Researcher: The target is a bacterial YdhG-like domain-containing protein.

Target sequence: MVVINTFSDFLAKIDNVNHRERTEAILDWILKTFPNLKPEIKWNQPMFTDHGTYIIGFSTAKKHLAVAPEEVTIAKFSDQIKNSGYSHTKGLFRIGWEQEVDYKLLEEIIKFNIEDKLDTTTFWR

Starting minibinder sequence: ESAIKRLLKKLLEAPSTEEFVREIREALKEEGKIDEEEVVKEGKAIGMNDFQIETVVNEIEKEQ

Predicted starting complex, target first:
């Protein structure tokens, strides 16, 4: 499948097996749950776009997976992000490798971005 | 123009993870060490967002 090739080089560079498997599981879950999103790699970040606009992206760090749904969405979901136990900046939040993945939160964030950006014509909002 | 600014411009143009990682490794070989606070400052100056900057810092930490 095209998605496997898109992310395969990125995933292969994740040395820790548990980090790699978690990252792959999240990316695969997004594709299955939102099959109209386009998988891409830009700036060493696996990401998903819709009609040419950025929806959500990821990067791996030593202690966490960084999740970046744009500043508008961080602000909107800041309470839910904190309630899941995740730290955040203005533009990203961090899922520690030892923390549970809140898939409900991810689903709500992605649904919001798809809907909020339906008429967006630029890559960034 | 600083070596870090040149590195960051190359990273914005890199189309693959392999090229991204290679550029960081080459810069570390030339400079010995990369100051992460300077990466943040120079990244903001050329218009990188927080996510782009964090990705670069994280990769530098892996390679140092």

Modeller: All structures here are modelled, and the effects on binding are predicted from them, not measured.

Researcher: What does F51I do in the binder's fourth helix?

Modeller: It brings a large predicted loss. Binder F51 lies against target Q45, G57, F58, S59, A68 and L92, whereas the isoleucine design cannot be placed reliably. A flat ring probably fits these strands better than a short, branched side chain.

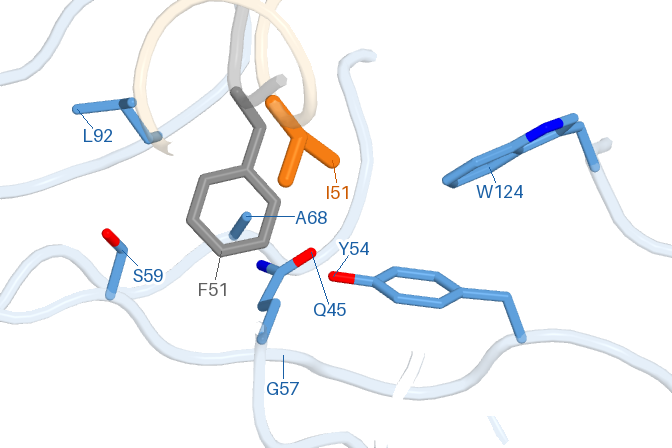
F51I near target Q45, G57, A68 and L92, with the old side chain gray, the new one orange and target residues blue. Here and below, any dashes link polar atoms that lie close in one sampled model; only those that persist from model to model count as bonds in the text.

Researcher: And F20E/F51Q/E59M?

Modeller: Predicted affinity is far lower, with no dependable bound structure. The binder loses two rings, F51 and the F20 that rests on target W43 and N44. Polar replacements probably cover those surfaces poorly, though no single mutation can be blamed.

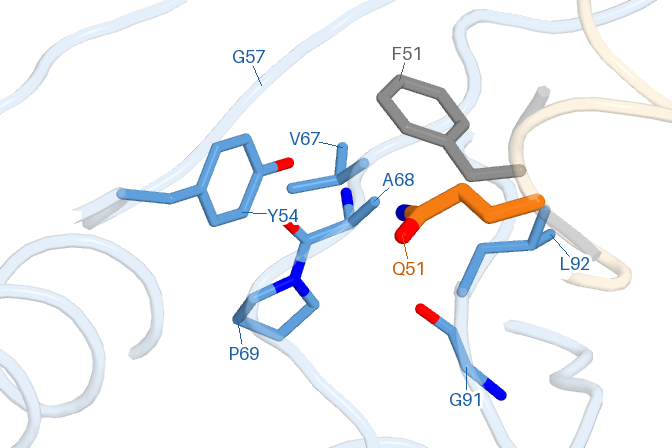
F51Q laid onto the earlier pose, near target Y54, G57, A68 and L92.

Researcher: How does F51L/T55G compare?

Modeller: Predicted binding is about unchanged, so the starting design stays. Leucine keeps much of the ring's packing but misses target S59 and L92. Glycine gives up threonine's hydrogen bonds to target Q45 and S59, while the binder gains contacts with target W43 and W124. These changes may offset each other.

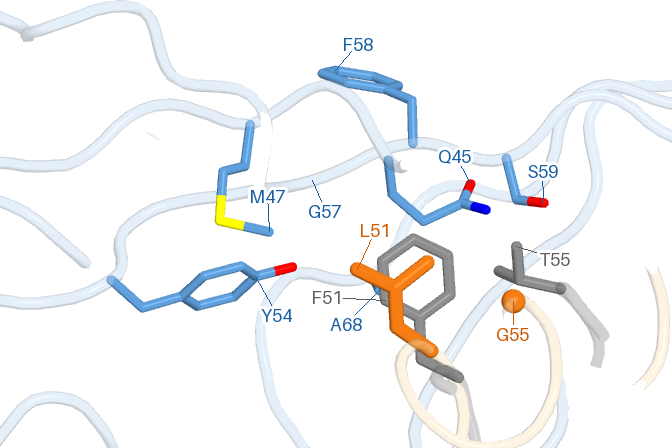
F51L/T55G beside target Q45, G57, F58 and S59.

Researcher: What about F51I/E54A/E59V?

Modeller: It comes out far behind in the prediction, and its placement is uncertain. Alanine cannot make binder E54's salt bridge to target R94, but F51I already causes a large loss alone.

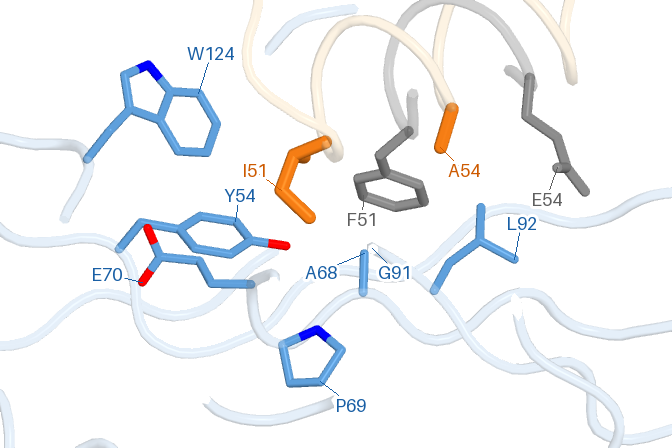
F51I/E54A near target Y54, A68 and L92.

Researcher: What happens with P15A/E54Q/K62F?

Modeller: Predicted binding is reduced, and no trustworthy pose emerges. Binder P15 and K62 have little contact to lose, so removing the charge that pairs with target R94 is one plausible cause.

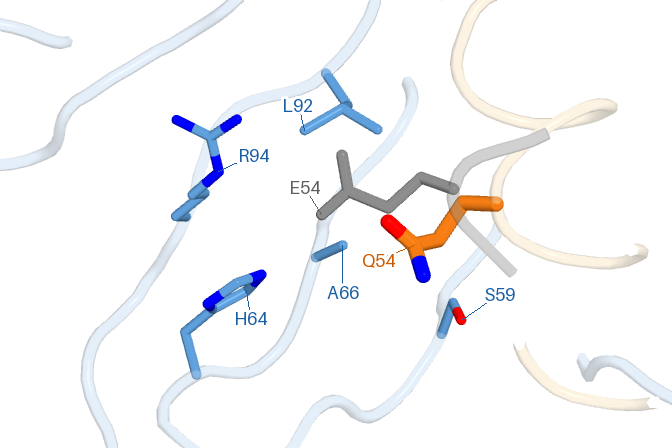
E54Q near target H64, L92 and R94.

Researcher: And T17N/D50E?

Modeller: This is a predicted gain and becomes the best design so far. In helix 2, binder T17 touches target F10, K13 and N44. Asparagine instead hydrogen-bonds to target N5 and the backbone of I4, I41, W43 and N44, which suits an amide that both donates and accepts. Binder E50, longer than aspartate, turns a glancing contact into hydrogen bonds with target T89 and the G91 backbone. Either mutation could be responsible.

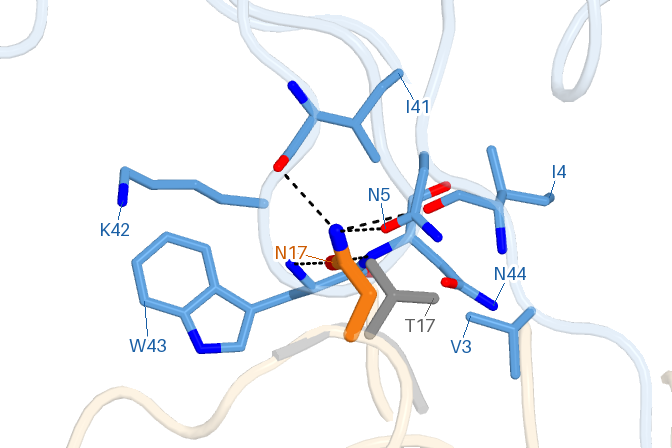
T17N, with the old binder laid onto the new pose, near target I4, N5, I41, W43 and N44.

Researcher: Building on that, what does D35S/Q52M/K62E do?

Modeller: Predicted affinity is higher, and all three carry forward. Binder Q52 touches target W124, while methionine lies against both W43 and W124, a reasonable setting for a flexible, nonpolar chain. Binder E62 adds a salt bridge to target K13, and loop position 35 makes no lasting contact either way. Their separate contributions are unknown.

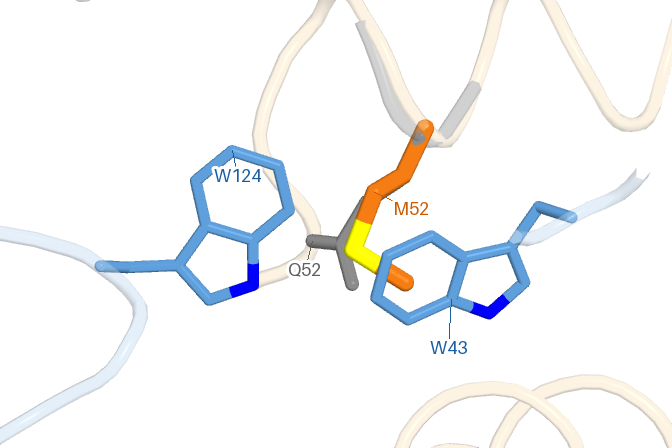
Q52M beside target W43 and W124.

Researcher: How does N17R/V21W fare?

Modeller: Predicted binding is sharply reduced, with no reliable placement. Arginine may be too long for binder N17's backbone hydrogen bonds, and tryptophan may crowd target M1 and V3, where valine fits.

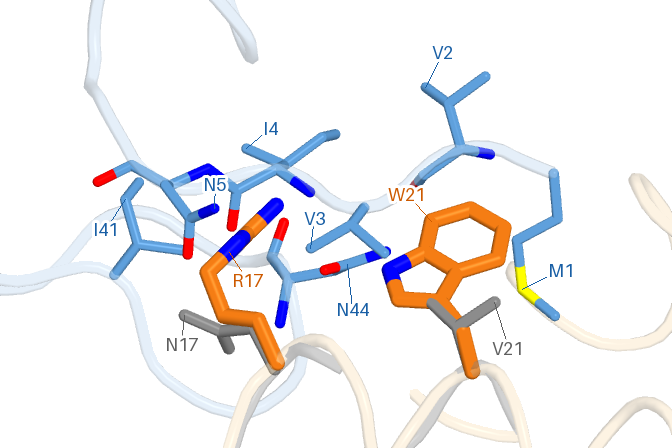
N17R/V21W laid onto the earlier pose, near target M1, V3, I41 and N44.

Researcher: And N17I/T55V?

Modeller: The predicted loss is large, and the pose is unresolved. Isoleucine's side chain cannot hydrogen-bond to the target backbone as asparagine's does. Valine also removes a hydroxyl beside target W43 and Q45, so the cause may be shared.

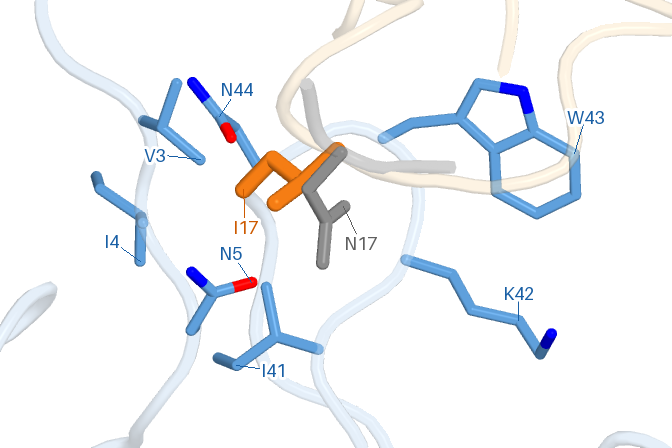
N17I laid onto the earlier pose, near target I4, I41, W43 and N44.

Researcher: What about the charge reversals E18R/E63R?

Modeller: They come out behind in the prediction. Binder position 18 loses its hydrogen bond to target N5, and position 63 loses one to the target M1 backbone. Binder N17 also loses backbone partners. Arginine probably cannot replace these glutamates as an acceptor.

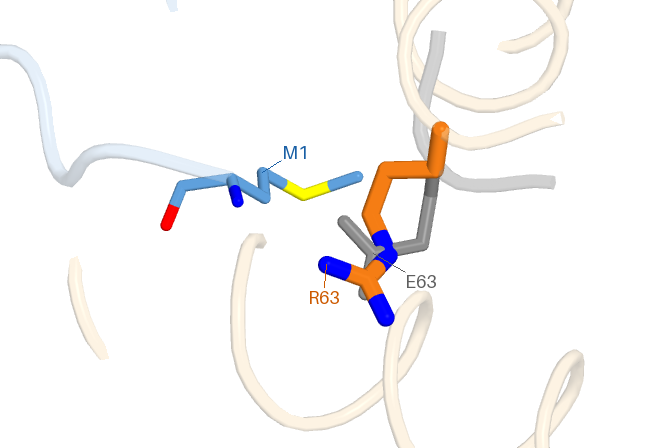
E63R beside target M1.

Researcher: What does F51I do on the best design so far?

Modeller: Predicted affinity is again far lower. Here the ring contacts target Q45, Y54, G57, F58, A68 and L92, and isoleucine yields no convincing complex. Since leucine is tolerated alongside T55G, branching close to the backbone may be the problem.

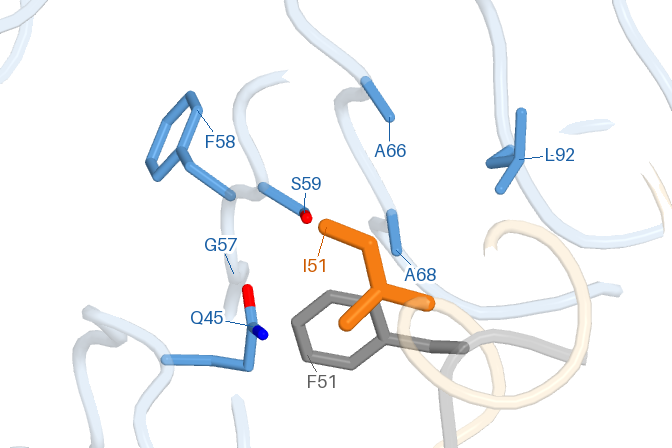
F51I near target Q45, G57, F58 and A68.

Researcher: And F51Y/E54N?

Modeller: That is a predicted loss. Tyrosine keeps the ring's packing and hydrogen-bonds to the backbone of target P46 and F58, while asparagine adds a bond to target S59. Binder L11 loses its backbone bond to target W43. The contacts do not clearly explain the result, though burying a hydroxyl may cost more than it returns.

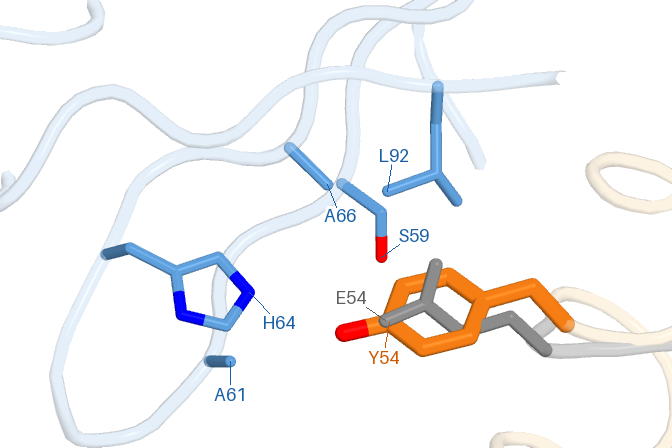
F51Y/E54N near target P46, F58 and S59.

Researcher: How does A14S/E54Y do?

Modeller: It falls far behind in the prediction. Binder position 54 trades contact with target L92 for S59 and A66, while serine only grazes the target. Binder L11 and N17 lose bonds to target W43 and I4, respectively, so the bulky tyrosine may disturb the wider fit.

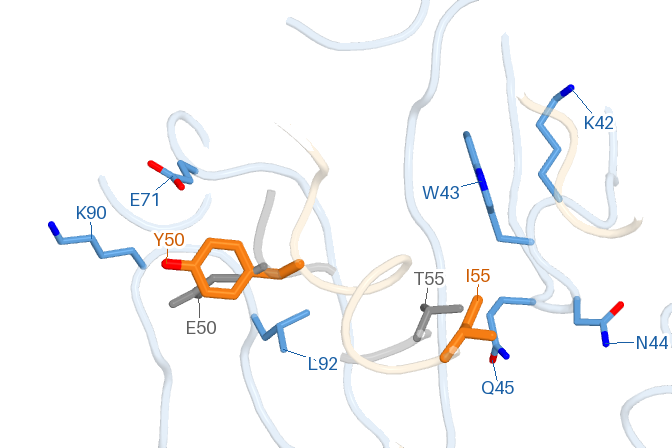
E54Y near target S59, A66 and L92.

Researcher: What about E50Y/T55I/E59D?

Modeller: Predicted binding is greatly reduced, with no dependable pose. The mutations could break binder E50's bonds to target T89 and G91, crowd target W43, or shorten binder E59's reach to target Q45. These effects cannot be separated.

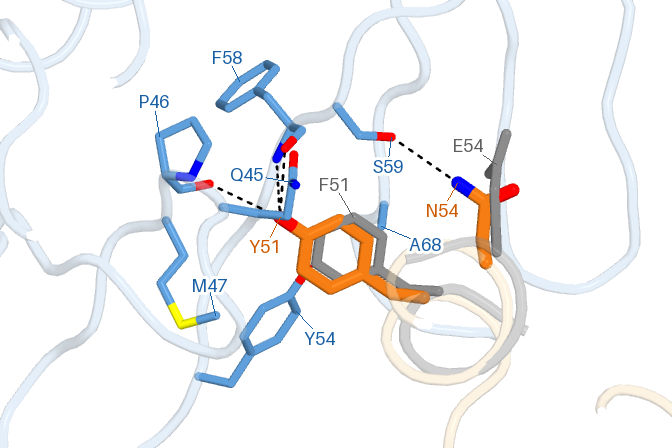
E50Y/T55I laid onto the earlier pose, near target W43, Q45, K90 and L92.

Researcher: And T55G alone?

Modeller: It gives a large predicted gain and is kept. Threonine rests on target W43 and Q45, which glycine hardly reaches. Elsewhere, binder A14 now meets target K42 and F123 and forms a backbone hydrogen bond with K42, although binder N17 and E18 lose some contacts. Removing the side chain probably lets the binder settle differently against the target.

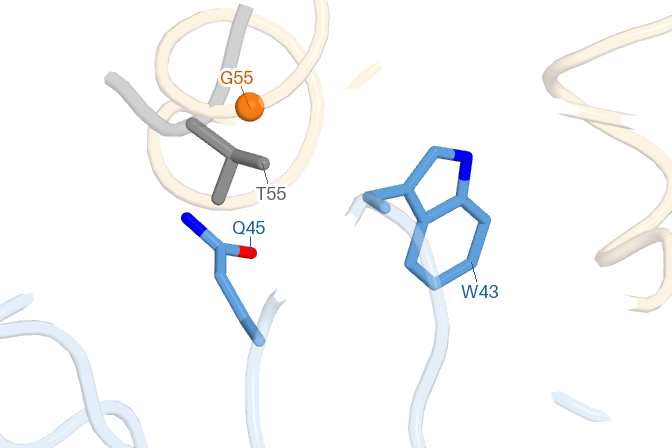
T55G beside target W43 and Q45.

Researcher: What does L12M/E62D do?

Modeller: Predicted binding is improved, making this the best design so far. Binder position 12 only brushes target W43 and W124 either way. Position 62 leaves target M1 for a faint contact with K13, and binder E18 regains target V3. These small changes offer no clear explanation.

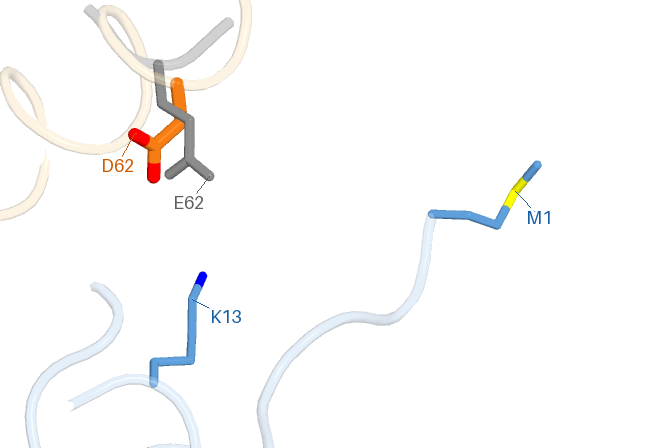
E62D near target M1 and K13.

Researcher: And M12V/N49F?

Modeller: Predicted affinity is much lower. Binder loop residue N49 lies against target W124, but neither new residue holds a contact. The binder shifts, and its A14 leaves target K42 and F123, suggesting that the pair upsets the overall fit.

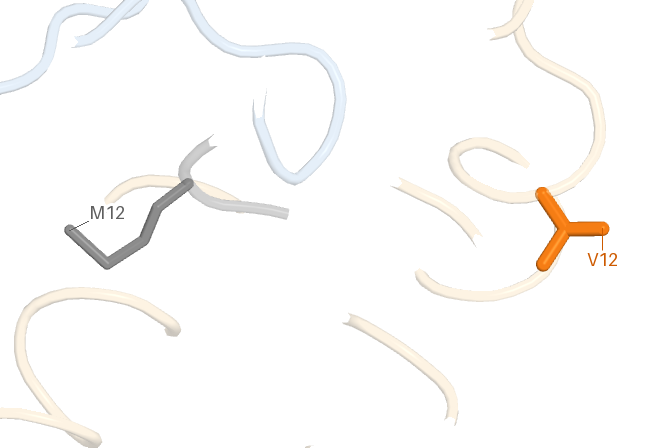
M12V, with the old binder laid onto the new pose and no target residue close enough to draw.

Researcher: How about E50H/E54Q?

Modeller: The result is a large predicted loss. Histidine swaps the hydrogen bond to target T89 for bonds to E71 and the G91 backbone, and glutamine touches target S59 without glutamate's hydrogen bond. Binder A14 again loses target K42 and F123, which may outweigh the new contacts.

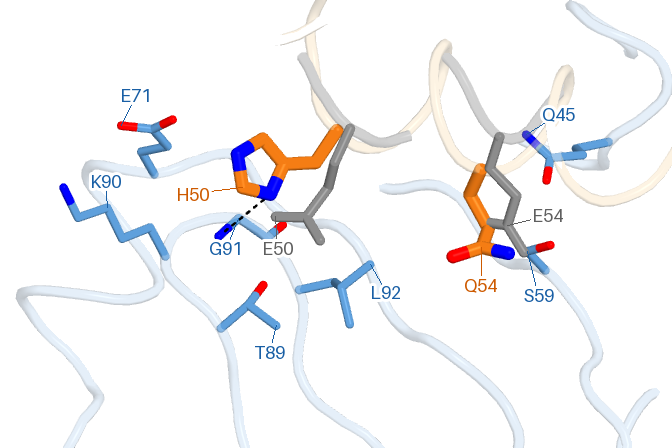
E50H/E54Q near target S59, E71, T89 and G91.

Researcher: And R25E/E50D?

Modeller: It comes out far behind in the prediction. Aspartate keeps the bond to target T89, and binder position 25 meets target M1 more fully, but binder A14 loses target K42 and W43. The shorter acid may pull the binder out of position, though the charge reversal could also matter.

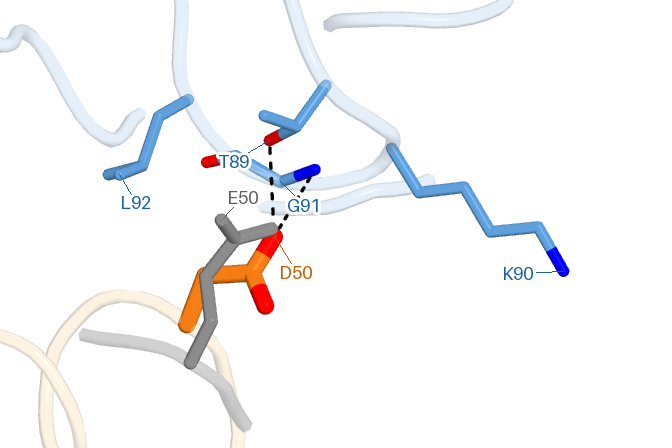
E50D beside target T89, K90, G91 and L92.

Researcher: Which design is best overall?

Modeller: The one carrying L12M/T17N/D35S/D50E/Q52M/T55G/K62D, whose predicted affinity is far higher than the starting design's and whose interface is confidently modelled.

Final sequence: ESAIKRLLKKLMEAPSNEEFVREIREALKEEGKISEEEVVKEGKAIGMNEFMIEGVVNEIEDEQ

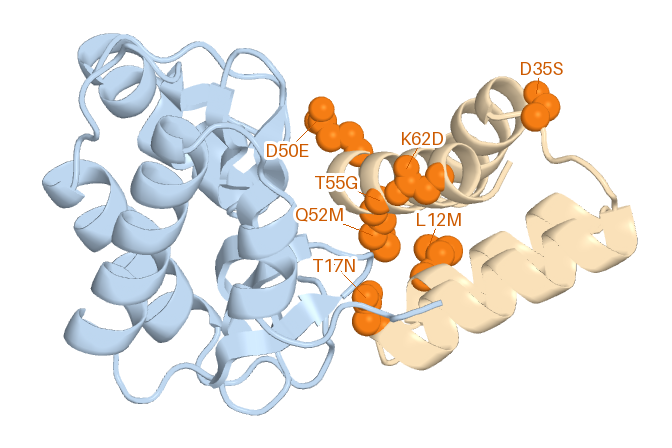
The final complex, with the target pale blue, the binder pale orange and side chains that differ from the start as orange spheres.

Researcher: What does this target want from a binder?

Modeller: The predictions favor phenylalanine at binder position 51, against the target strands around Q45, G57 and A68, and glycine at 55, the only gain traced to a single mutation. They also favor designs with a small amide at 17 for the target backbone, glutamate at 50 for target T89, and nonpolar F20 and M52 around target W43, with M52 also reaching W124. Support for these comes from combined mutations.

They disfavor isoleucine at binder position 51, and designs that replace N17, E50 or E54 or put arginines at 18 and 63. Losing binder A14's contact with target K42 repeatedly accompanies large predicted losses, so a new hydrogen bond appears to matter less than preserving the fit across the whole interface.